# Binder helices 2 and 3 against a GntR-family regulator: a variant-by-variant walkthrough

The target is a GntR family transcriptional regulator from Actinomycetes.

Target sequence: MLTSMDAYQDSYRFRLTIEPAALLEPGFVLDREALETARAQQRRLVDGDIRTIGNAQLYDLNSRFHEAVMACSRNTFFIDALRRVDRLRRLMEYRRSLQRDRALVRCAEHVEIADLLLAGKRAEASAYLREHLSSVGVEKASRPDG

Starting binder sequence: FYEKLAKLRAKVVKMAKEYKRENSGSGEDKYKEDRKFLDTVLDMANLELFKIIDEIDGDEDLSEEEKEERFDEILEFFMDLQDYVEDVLRQ

This is the structural model for those sequences.
């Protein structure tokens, strides 16, 4: 039987493959309004809201950010695959992200990804997203929720 | 714990059957509506499961090993639920 740790690690390997590649999709079209909305939500978390919202809302906003970025790929296979994995990952992340100081860092990274995309720097955004996902995956693999 | 999971499963099953009865279209409009329904029902399920996770992690009578076992069961439960709803939509 696949353990929650094995599933968690597999989900991050999946995300490392899919999410940075989606930013380089030939059909990629930036949805500026959706991305600005997602960035604003993440910026509000960084600016203090992370201290007052519930865990469920925090994970919903995280998933909404990555899904908004993925939707710009205009490839429904990428979008649907991420959503399927995200629903499971949100359950796994819920227990790990109970430490709001770590979530704050991740929200700041989301703002940077959005800034790069809004500046038209897709390749840089893809590389930064890869580093974002890689660092989270290493952190969670070595320090499971406890 | 198991009673709450059973209630959530029953709620999702009822919602999926009702949706399918009311939405028998085809083509691209069906795909968009099916995706909206899938997101809606599974997001609701996630929110309910977050509440159950909070109860488990806050239960001082459970050992850490027992909490991890309950969480693994929640993951398996959710995977089965997601598969069920997707299968209903494909019918």
């Amino acid at each position: 039987m696949l353990t929650s740790m094995d599933a968690y690690q597999d989900s991050y390997r999946f995300r490392l493959t899919i999410e940075p590649a989606a930013l380089l999709e030939p059909g990629f079209v930036l949805d500026r309004e959706a991305l600005e909305t997602a960035r604003a939500q993440q910026r509000r978390l960084v600016d203090g809201d992370i201290r007052t919202i519930g865990n469920a809302q925090l994970y919903d906003l995280n998933s909404r950010f990555h899904e908004a970025v993925m939707a710009c790929s205009r490839n429904t296979f990428f979008i649907d695959a991420l959503r399927r994995v995200d629903r499971l990952r949100r359950l796994m992340e819920y227990r790990r992200s109970l430490q709001r100081d770590r979530a704050l860092v991740r929200c700041a990274e989301h703002v940077e990804i959005a800034d790069l995309l809004l500046a038209g720097k897709r390749a840089e955004a893809s590389a930064y997203l890869r580093e974002h996902l890689s660092s989270v995956g290493v952190e969670k693999a070595s320090r499971p929720d406890g | 714990f198991y009673e709450k999971l059973a209630k959530l499963r029953a709620k999702v099953v009822k919602m999926a059957k009702e949706y399918k009865r009311e939405n028998s279209g085809s083509g691209e409009d069906k795909y968009k509506e099916d995706r909206k329904f899938l997101d809606t029902v599974l997001d609701m399920a996630n929110l309910e499961l977050f509440k159950i996770i909070d109860e488990i992690d806050g239960d001082e009578d459970l050992s850490e090993e027992e909490k991890e076992e309950r969480f693994d069961e929640i993951l398996e439960f959710f995977m089965d639920l997601q598969d069920y709803v997707e299968d209903v939509l494909r019918q």

The structures and the binding outcomes below are all computed, not measured, so treat every effect as a reasonable guess.

## Binder position 50 and its pocket

The first variant is F50Y, and it comes out ahead of the starting design in the prediction, so it becomes the running best. Position 50 is on the binder's helix 2. The original F50 sits against the target's A56, R90, L91 and Y94. Y50 keeps A56, L91 and Y94 but no longer contacts R90. The ring stays and a hydroxyl is added, yet no new hydrogen bond appears, so the contacts alone don't explain the gain.

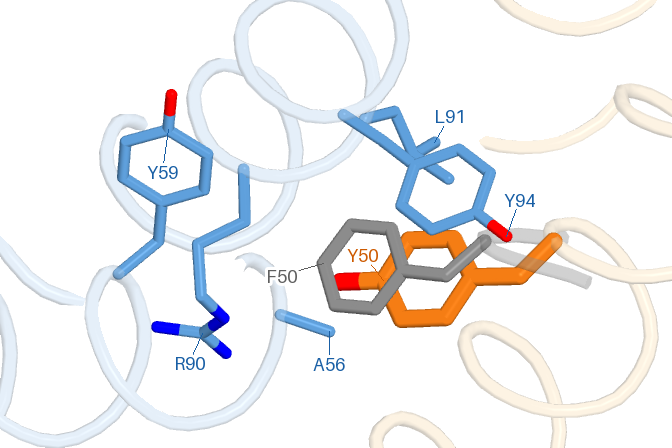
F50Y on the binder, with the old side chain in gray, the new one in orange, and target residues A56, Y59, R90, L91 and Y94 in blue. Throughout, dashed lines are the polar contacts of just the one model drawn; the text follows the consensus of the predictions, so the two can differ.

## The binder's acids near target R95

Next comes V41L+D57Y, which scores below the running best and is dropped. Both residues are on helix 2. Position 41 has no steady target contact with either side chain. D57, however, forms a salt bridge with the target's R95, and Y57 replaces it with a hydrogen bond and contact along the same arginine. Losing the opposite charge probably hurts, though this pair cannot say how much V41L contributes.

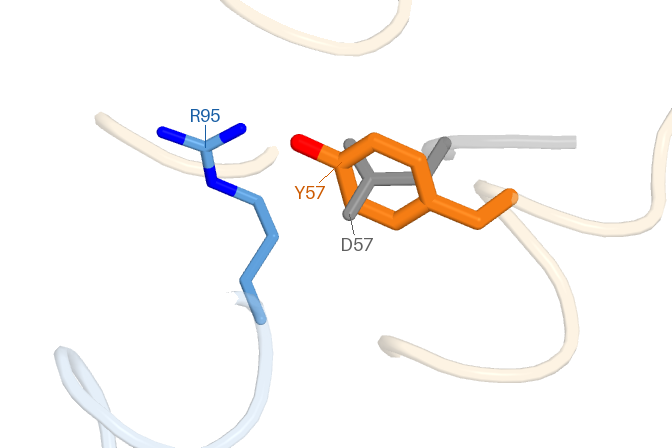
D57Y on the binder, beside target residue R95.

E68R+E86D is computed to be unfavorable, so the running best stays F50Y. Both positions are on helix 3. E68 forms a salt bridge with the target's R95, while R68 has no steady target contact. E86D is the milder change, since the shorter acid keeps its salt bridge with the target's R84. The likelier problem is R68, which brings positive charge towards an already positive R95, but the two substitutions were not separated.

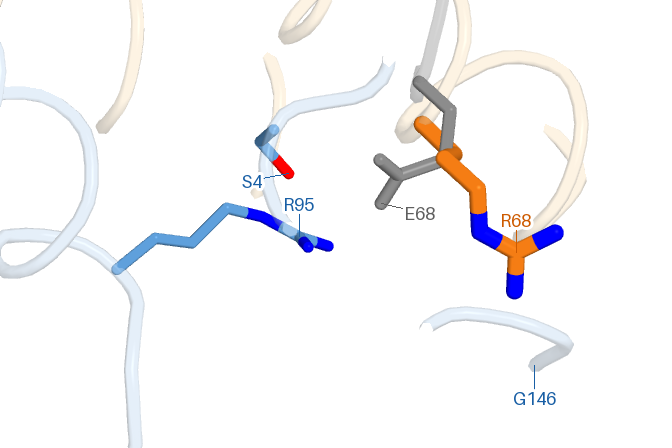
E68R on the binder, with target residues S4, R95 and G146.

D57Y on its own is predicted to be deleterious, and D57 stays. Without V41L in the way, the comparison is cleaner: the salt bridge from D57 to the target's R95 goes, and Y57 merely lies against that arginine. Elsewhere, the binder's N46 gains a hydrogen bond to the backbone of the target's R87, while L38 loses its contact with R87. The inference is that an aromatic ring here does not make up for the missing negative charge.

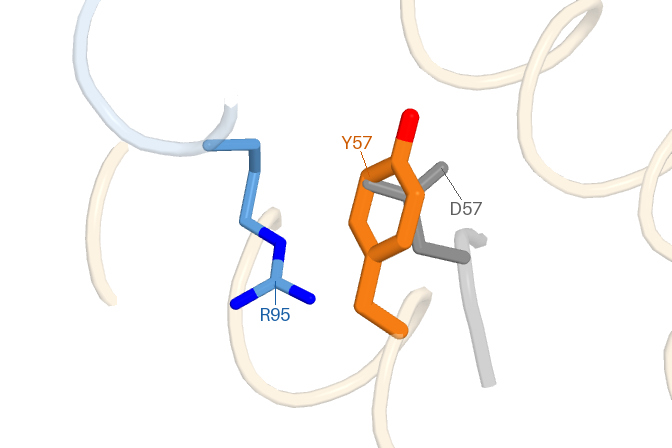
D57Y as a single substitution on the binder, beside target residue R95.

With Y31T+D57W, the prediction again falls behind the running best, and neither substitution is kept. Y31, also on helix 2, touches the target's T76 and hydrogen-bonds to its D80; the smaller T31 has no steady contact. W57 rests against the target's R95 but, like tyrosine, cannot supply a negative charge. Either loss could be responsible, although the D57 half agrees with what D57Y shows alone.

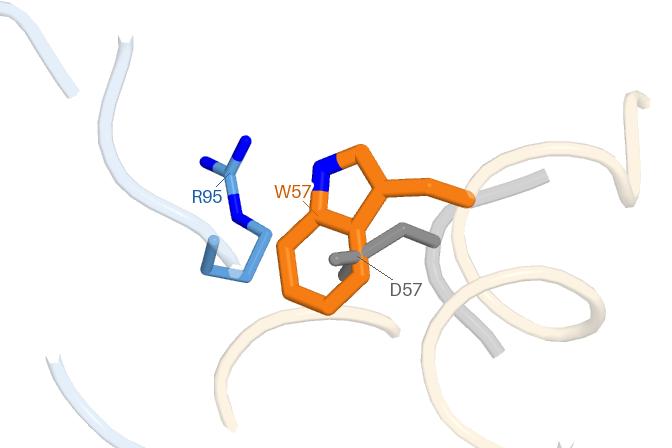
D57W on the binder, beside target residue R95.

## The R87 and L91 stretch

N46I is predicted to be neutral, so N46 remains in the running best. This helix 2 residue starts out against the target's L91, and I46 extends the contact to R87 and R90 as well. A greasier side chain suits L91, but the wider contact brings no computed gain by itself. The contacts don't explain why.

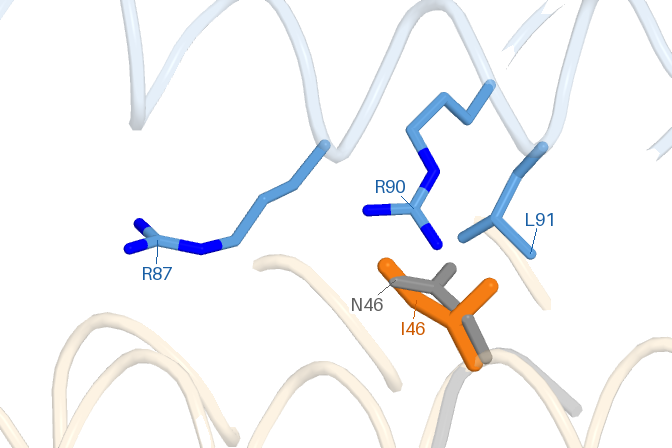
N46I on the binder, with target residues R87, R90 and L91.

L38K+L42F scores above the running best, and both substitutions are carried forward alongside Y50. The two positions are on helix 2, and both leucines begin against the target's R87. K38 keeps only a marginal contact with that arginine, whereas F42 stays firmly against it. Y31 also gains contact with the target's D80, and Q82 with R87, while E86 loses its salt bridge with R84. A plausible reading is that the broad ring of F42 covers R87 well, but the pair was never split, so the credit is shared.

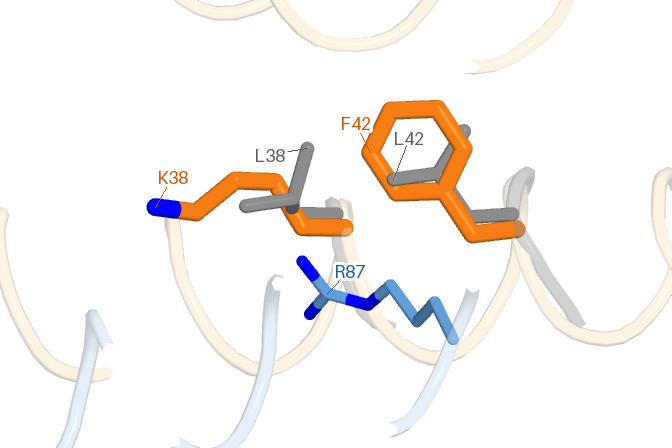
L42F and L38K on the binder, with target residue R87.

N46I+F78M is computed to be favorable against this updated design, and both substitutions join the running best. I46, on helix 2, has firm contact with the target's R87, R90 and L91, where N46 had only a loose one. On helix 3, M78 touches the same R87, L88 and L91 that F78 did. Q82 also picks up a hydrogen bond to the backbone of the target's R84. Two nonpolar side chains plausibly fit together over L88 and L91. N46I was level alone in the earlier background, so the gain may depend on F78M, on the pairing or on the changed surroundings.

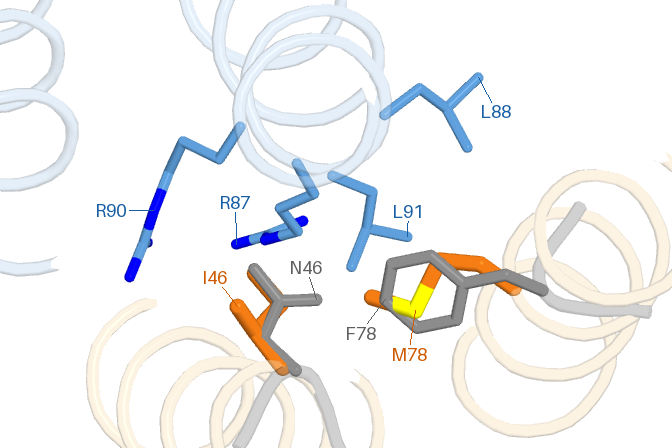
F78M and N46I on the binder, with target residues R87, L88, R90 and L91.

## Position 68, then position 50 again

E68N comes out level with the running best, so E68 stays. The glutamate's salt bridge with the target's R95 becomes a hydrogen bond from N68 to the same residue. A neutral polar side chain seems able to stand in here, perhaps because it still pairs with R95 without repelling it.

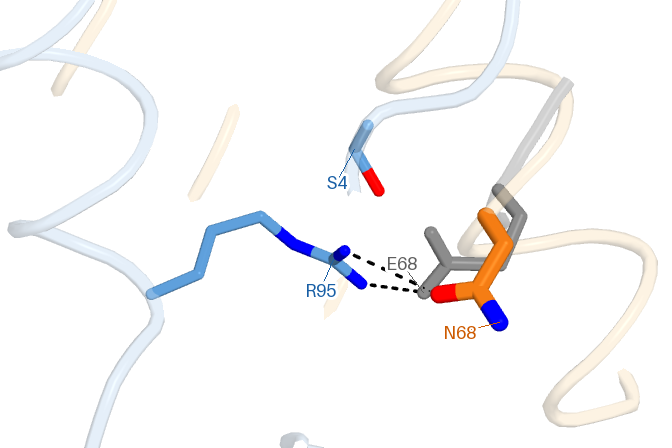
E68N on the binder, with target residues S4 and R95.

Y50L+Q82H scores below the running best, and both original residues are retained. L50 keeps contact with the target's L91 and Y94 but loses A56. On helix 3, H82 still contacts R84 and R87 and hydrogen-bonds to R84, but gives up the hydrogen bonds to R87 and to the R84 backbone. Loss of the aromatic ring at 50 is one candidate cause and the altered polar contacts at 82 are another; the variant cannot choose between them.

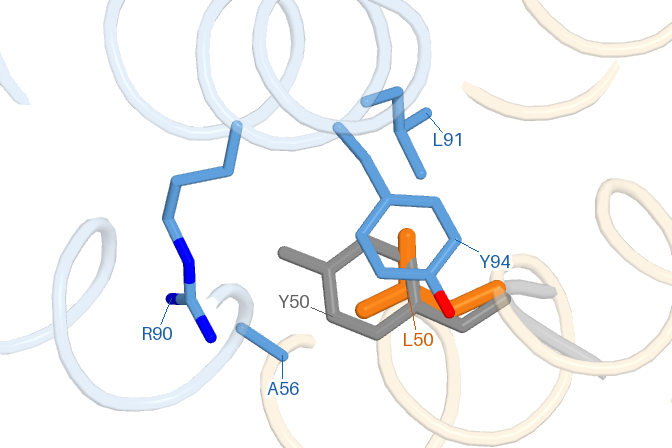
Y50L on the binder, with target residues A56, R90, L91 and Y94.

## The target's first residues

D72S is predicted to be neutral, leaving D72 in place. D72, on helix 3, hydrogen-bonds to the backbone of the target's S4. S72 instead hydrogen-bonds to the backbone of L2 and touches M1. One small polar side chain replaces another and still finds a backbone partner, which may be why nothing much changes.

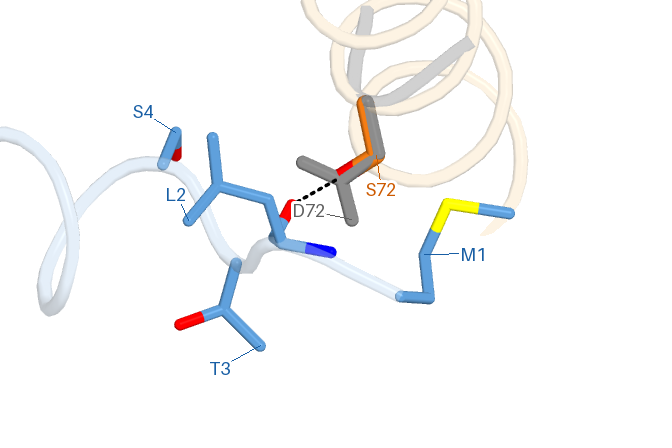
D72S on the binder, with target residues M1, L2, T3 and S4.

D43Y+L75M is also about even with the running best in the prediction, and is not adopted. On helix 2, D43 forms a salt bridge with the target's R90 but sits near the like-charged D60; Y43 gives up the first, removes the second and rests against D60. On helix 3, L75 touches S4, L91 and M92, while M75 trades S4 for L88. Losing a salt bridge and relieving a repulsion could roughly cancel, and methionine is a close nonpolar stand-in for leucine, though effects of the two substitutions might also offset each other.

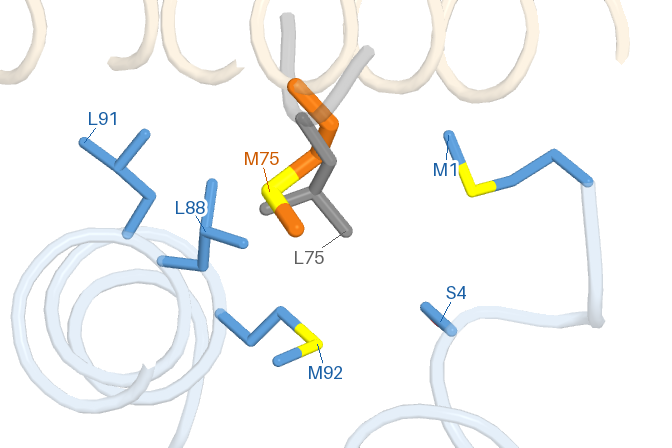
L75M on the binder, with target residues M1, S4, L88, L91 and M92.

## The length of helix 2

Y50A is computed to be unfavorable, so Y50 stays. The tyrosine reaches the target's A56, L91 and Y94; A50 touches only Y94. With a single substitution, the result belongs to this position: alanine is probably too small to fill the space the ring occupied.

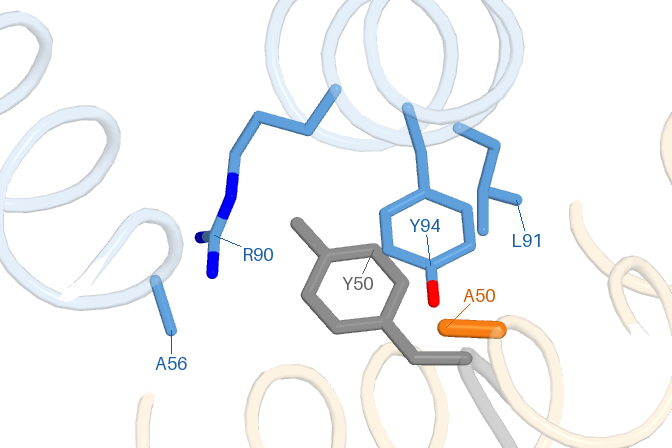
Y50A on the binder, with target residues A56, R90, L91 and Y94.

R35Y+D39N is predicted to be neutral, and the running best is unchanged. R35 lies against the target's I79 and R83, despite sharing a positive charge with R83. Y35 keeps both contacts and adds a hydrogen bond to E67. D39 has salt bridges with R83 and R87, which N39 replaces with hydrogen bonds to those arginines and to E67. New polar contacts may balance the lost charge pairing, but the individual effects remain unknown.

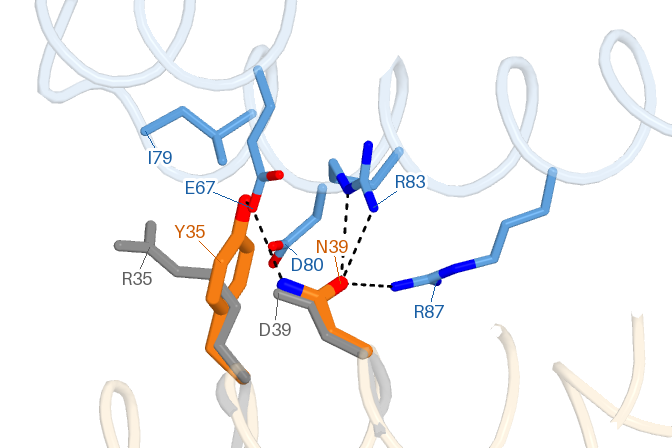
R35Y and D39N on the binder, with target residues E67, I79, D80, R83 and R87.

I46L+M78F falls behind in the prediction, so I46 and M78 are retained. L46 contacts only the target's L91, having lost R87 and R90. F78 still touches R87, L88 and L91, just as M78 does. Elsewhere, Q82 loses its hydrogen bond to the backbone of R84, and L75 its contact with L91. The narrower reach of L46 is a reasonable suspect, but the joint change does not isolate it.

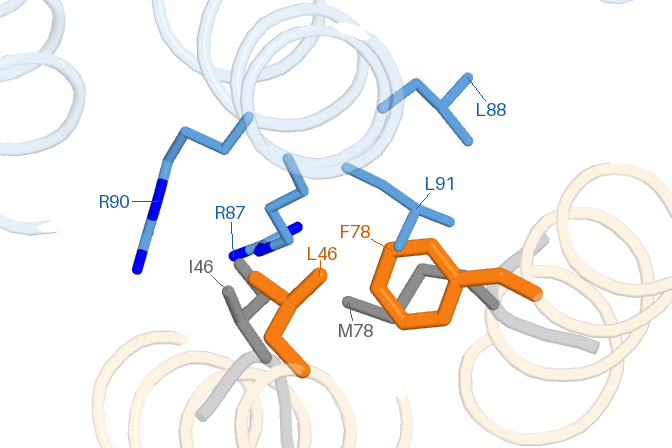
M78F and I46L on the binder, with target residues R87, L88, R90 and L91.

R35I+L49H scores about level with the running best, and neither substitution is taken up. I35 keeps contact with the target's R83 but loses I79, while its neutral side chain also removes the like-charge approach to R83. H49 remains against L91, as L49 was. Less contact and less repulsion at 35 may offset each other, though the effect of L49H is not known separately.

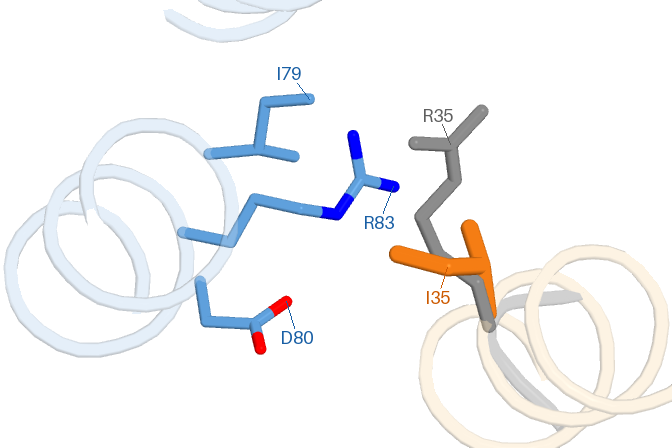
R35I on the binder, with target residues I79, D80 and R83.

## From target S4 across to R95

F71I is predicted to be neutral, so F71 remains. On helix 3, the phenylalanine spans the target's S4, L91, M92 and R95, whereas I71 touches only R95. D43 gains a salt bridge with the target's R64, which might compensate in part. Otherwise, the contacts give little reason for so large a loss of contact to cost nothing.

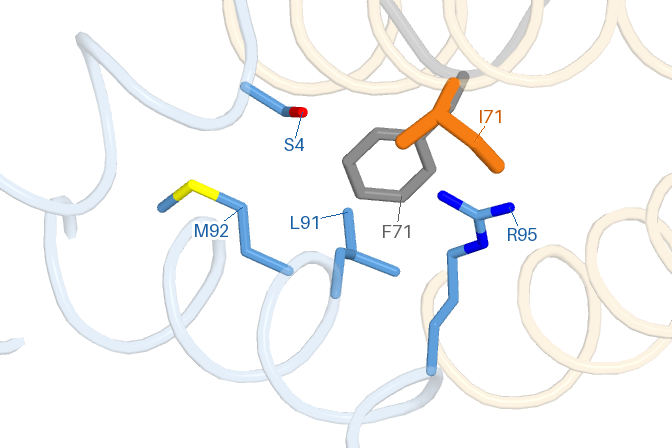
F71I on the binder, with target residues S4, L91, M92 and R95.

D54P also comes out even in the prediction, and D54 is kept. D54, on helix 2, hydrogen-bonds to the target's Y94 and lies against it; P54 keeps only the second contact. Proline usually fits poorly inside a helix, so this neutral result deserves extra caution. The contacts don't settle why it isn't worse.

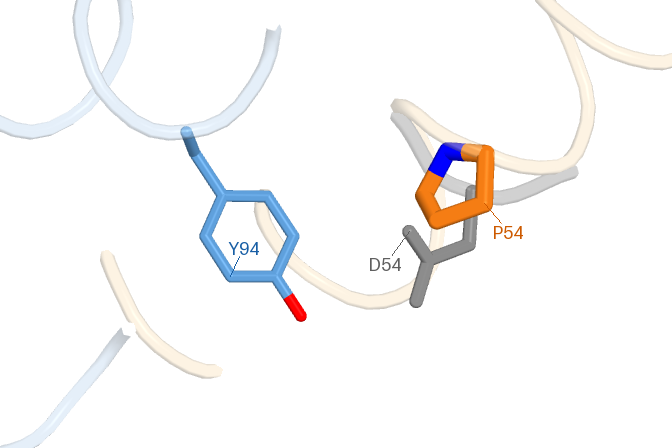
D54P on the binder, beside target residue Y94.

D57E is computed to be neutral, and D57 stays in the running best. E57 maintains the salt bridge with the target's R95, although the binder's I53 loses contact with that arginine. The side chain is longer but the negative charge is unchanged, which probably accounts for the level result.

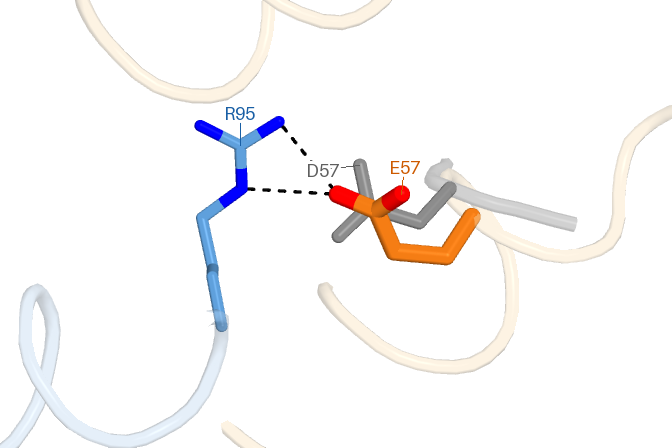
D57E on the binder, beside target residue R95.

## The final design

The overall best carries F50Y+L38K+L42F+N46I+F78M, and it is predicted to be far better than the starting design.

Final binder sequence: FYEKLAKLRAKVVKMAKEYKRENSGSGEDKYKEDRKFKDTVFDMAILELYKIIDEIDGDEDLSEEEKEERFDEILEFMMDLQDYVEDVLRQ

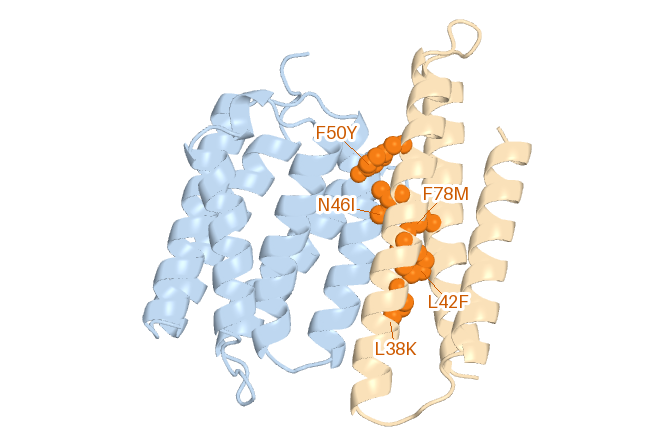
The whole final complex, with the target in pale blue, the binder in pale orange, and the side chains that differ from the start as orange spheres.

## What this target wants from a binder

The predictions favor a binder that meets the target's arginines with acids and its L88, L91 and Y94 with well-filled nonpolar or aromatic contacts.

Near R95, position 57 is best kept acidic: aspartate and glutamate come out level, while tyrosine alone falls behind, and tryptophan does so alongside Y31T. Position 68 accepts glutamate or asparagine. Arginine there is worth avoiding, with the reservation that it was tried only with E86D.

Position 50 favors a tyrosine against A56, L91 and Y94. Phenylalanine scores lower, alanine leaves too little contact, and leucine falls behind in company with Q82H. Along R87 and L91, the predictions favor phenylalanine at 42 with lysine at 38, and isoleucine at 46 with methionine at 78. Treat these as pairs, since neither gain was divided between its members.

Other positions look more forgiving. Serine can replace aspartate at 72, isoleucine can replace phenylalanine at 71, and position 35 tolerates tyrosine or isoleucine in paired variants. D39 and D43 form salt bridges with target arginines, yet the paired variants that remove them are level, so those bridges may matter less than they appear to. The broader caution is that counting contacts is not enough: N46I gains contacts without a predicted benefit on its own, and F71I loses several without a predicted cost.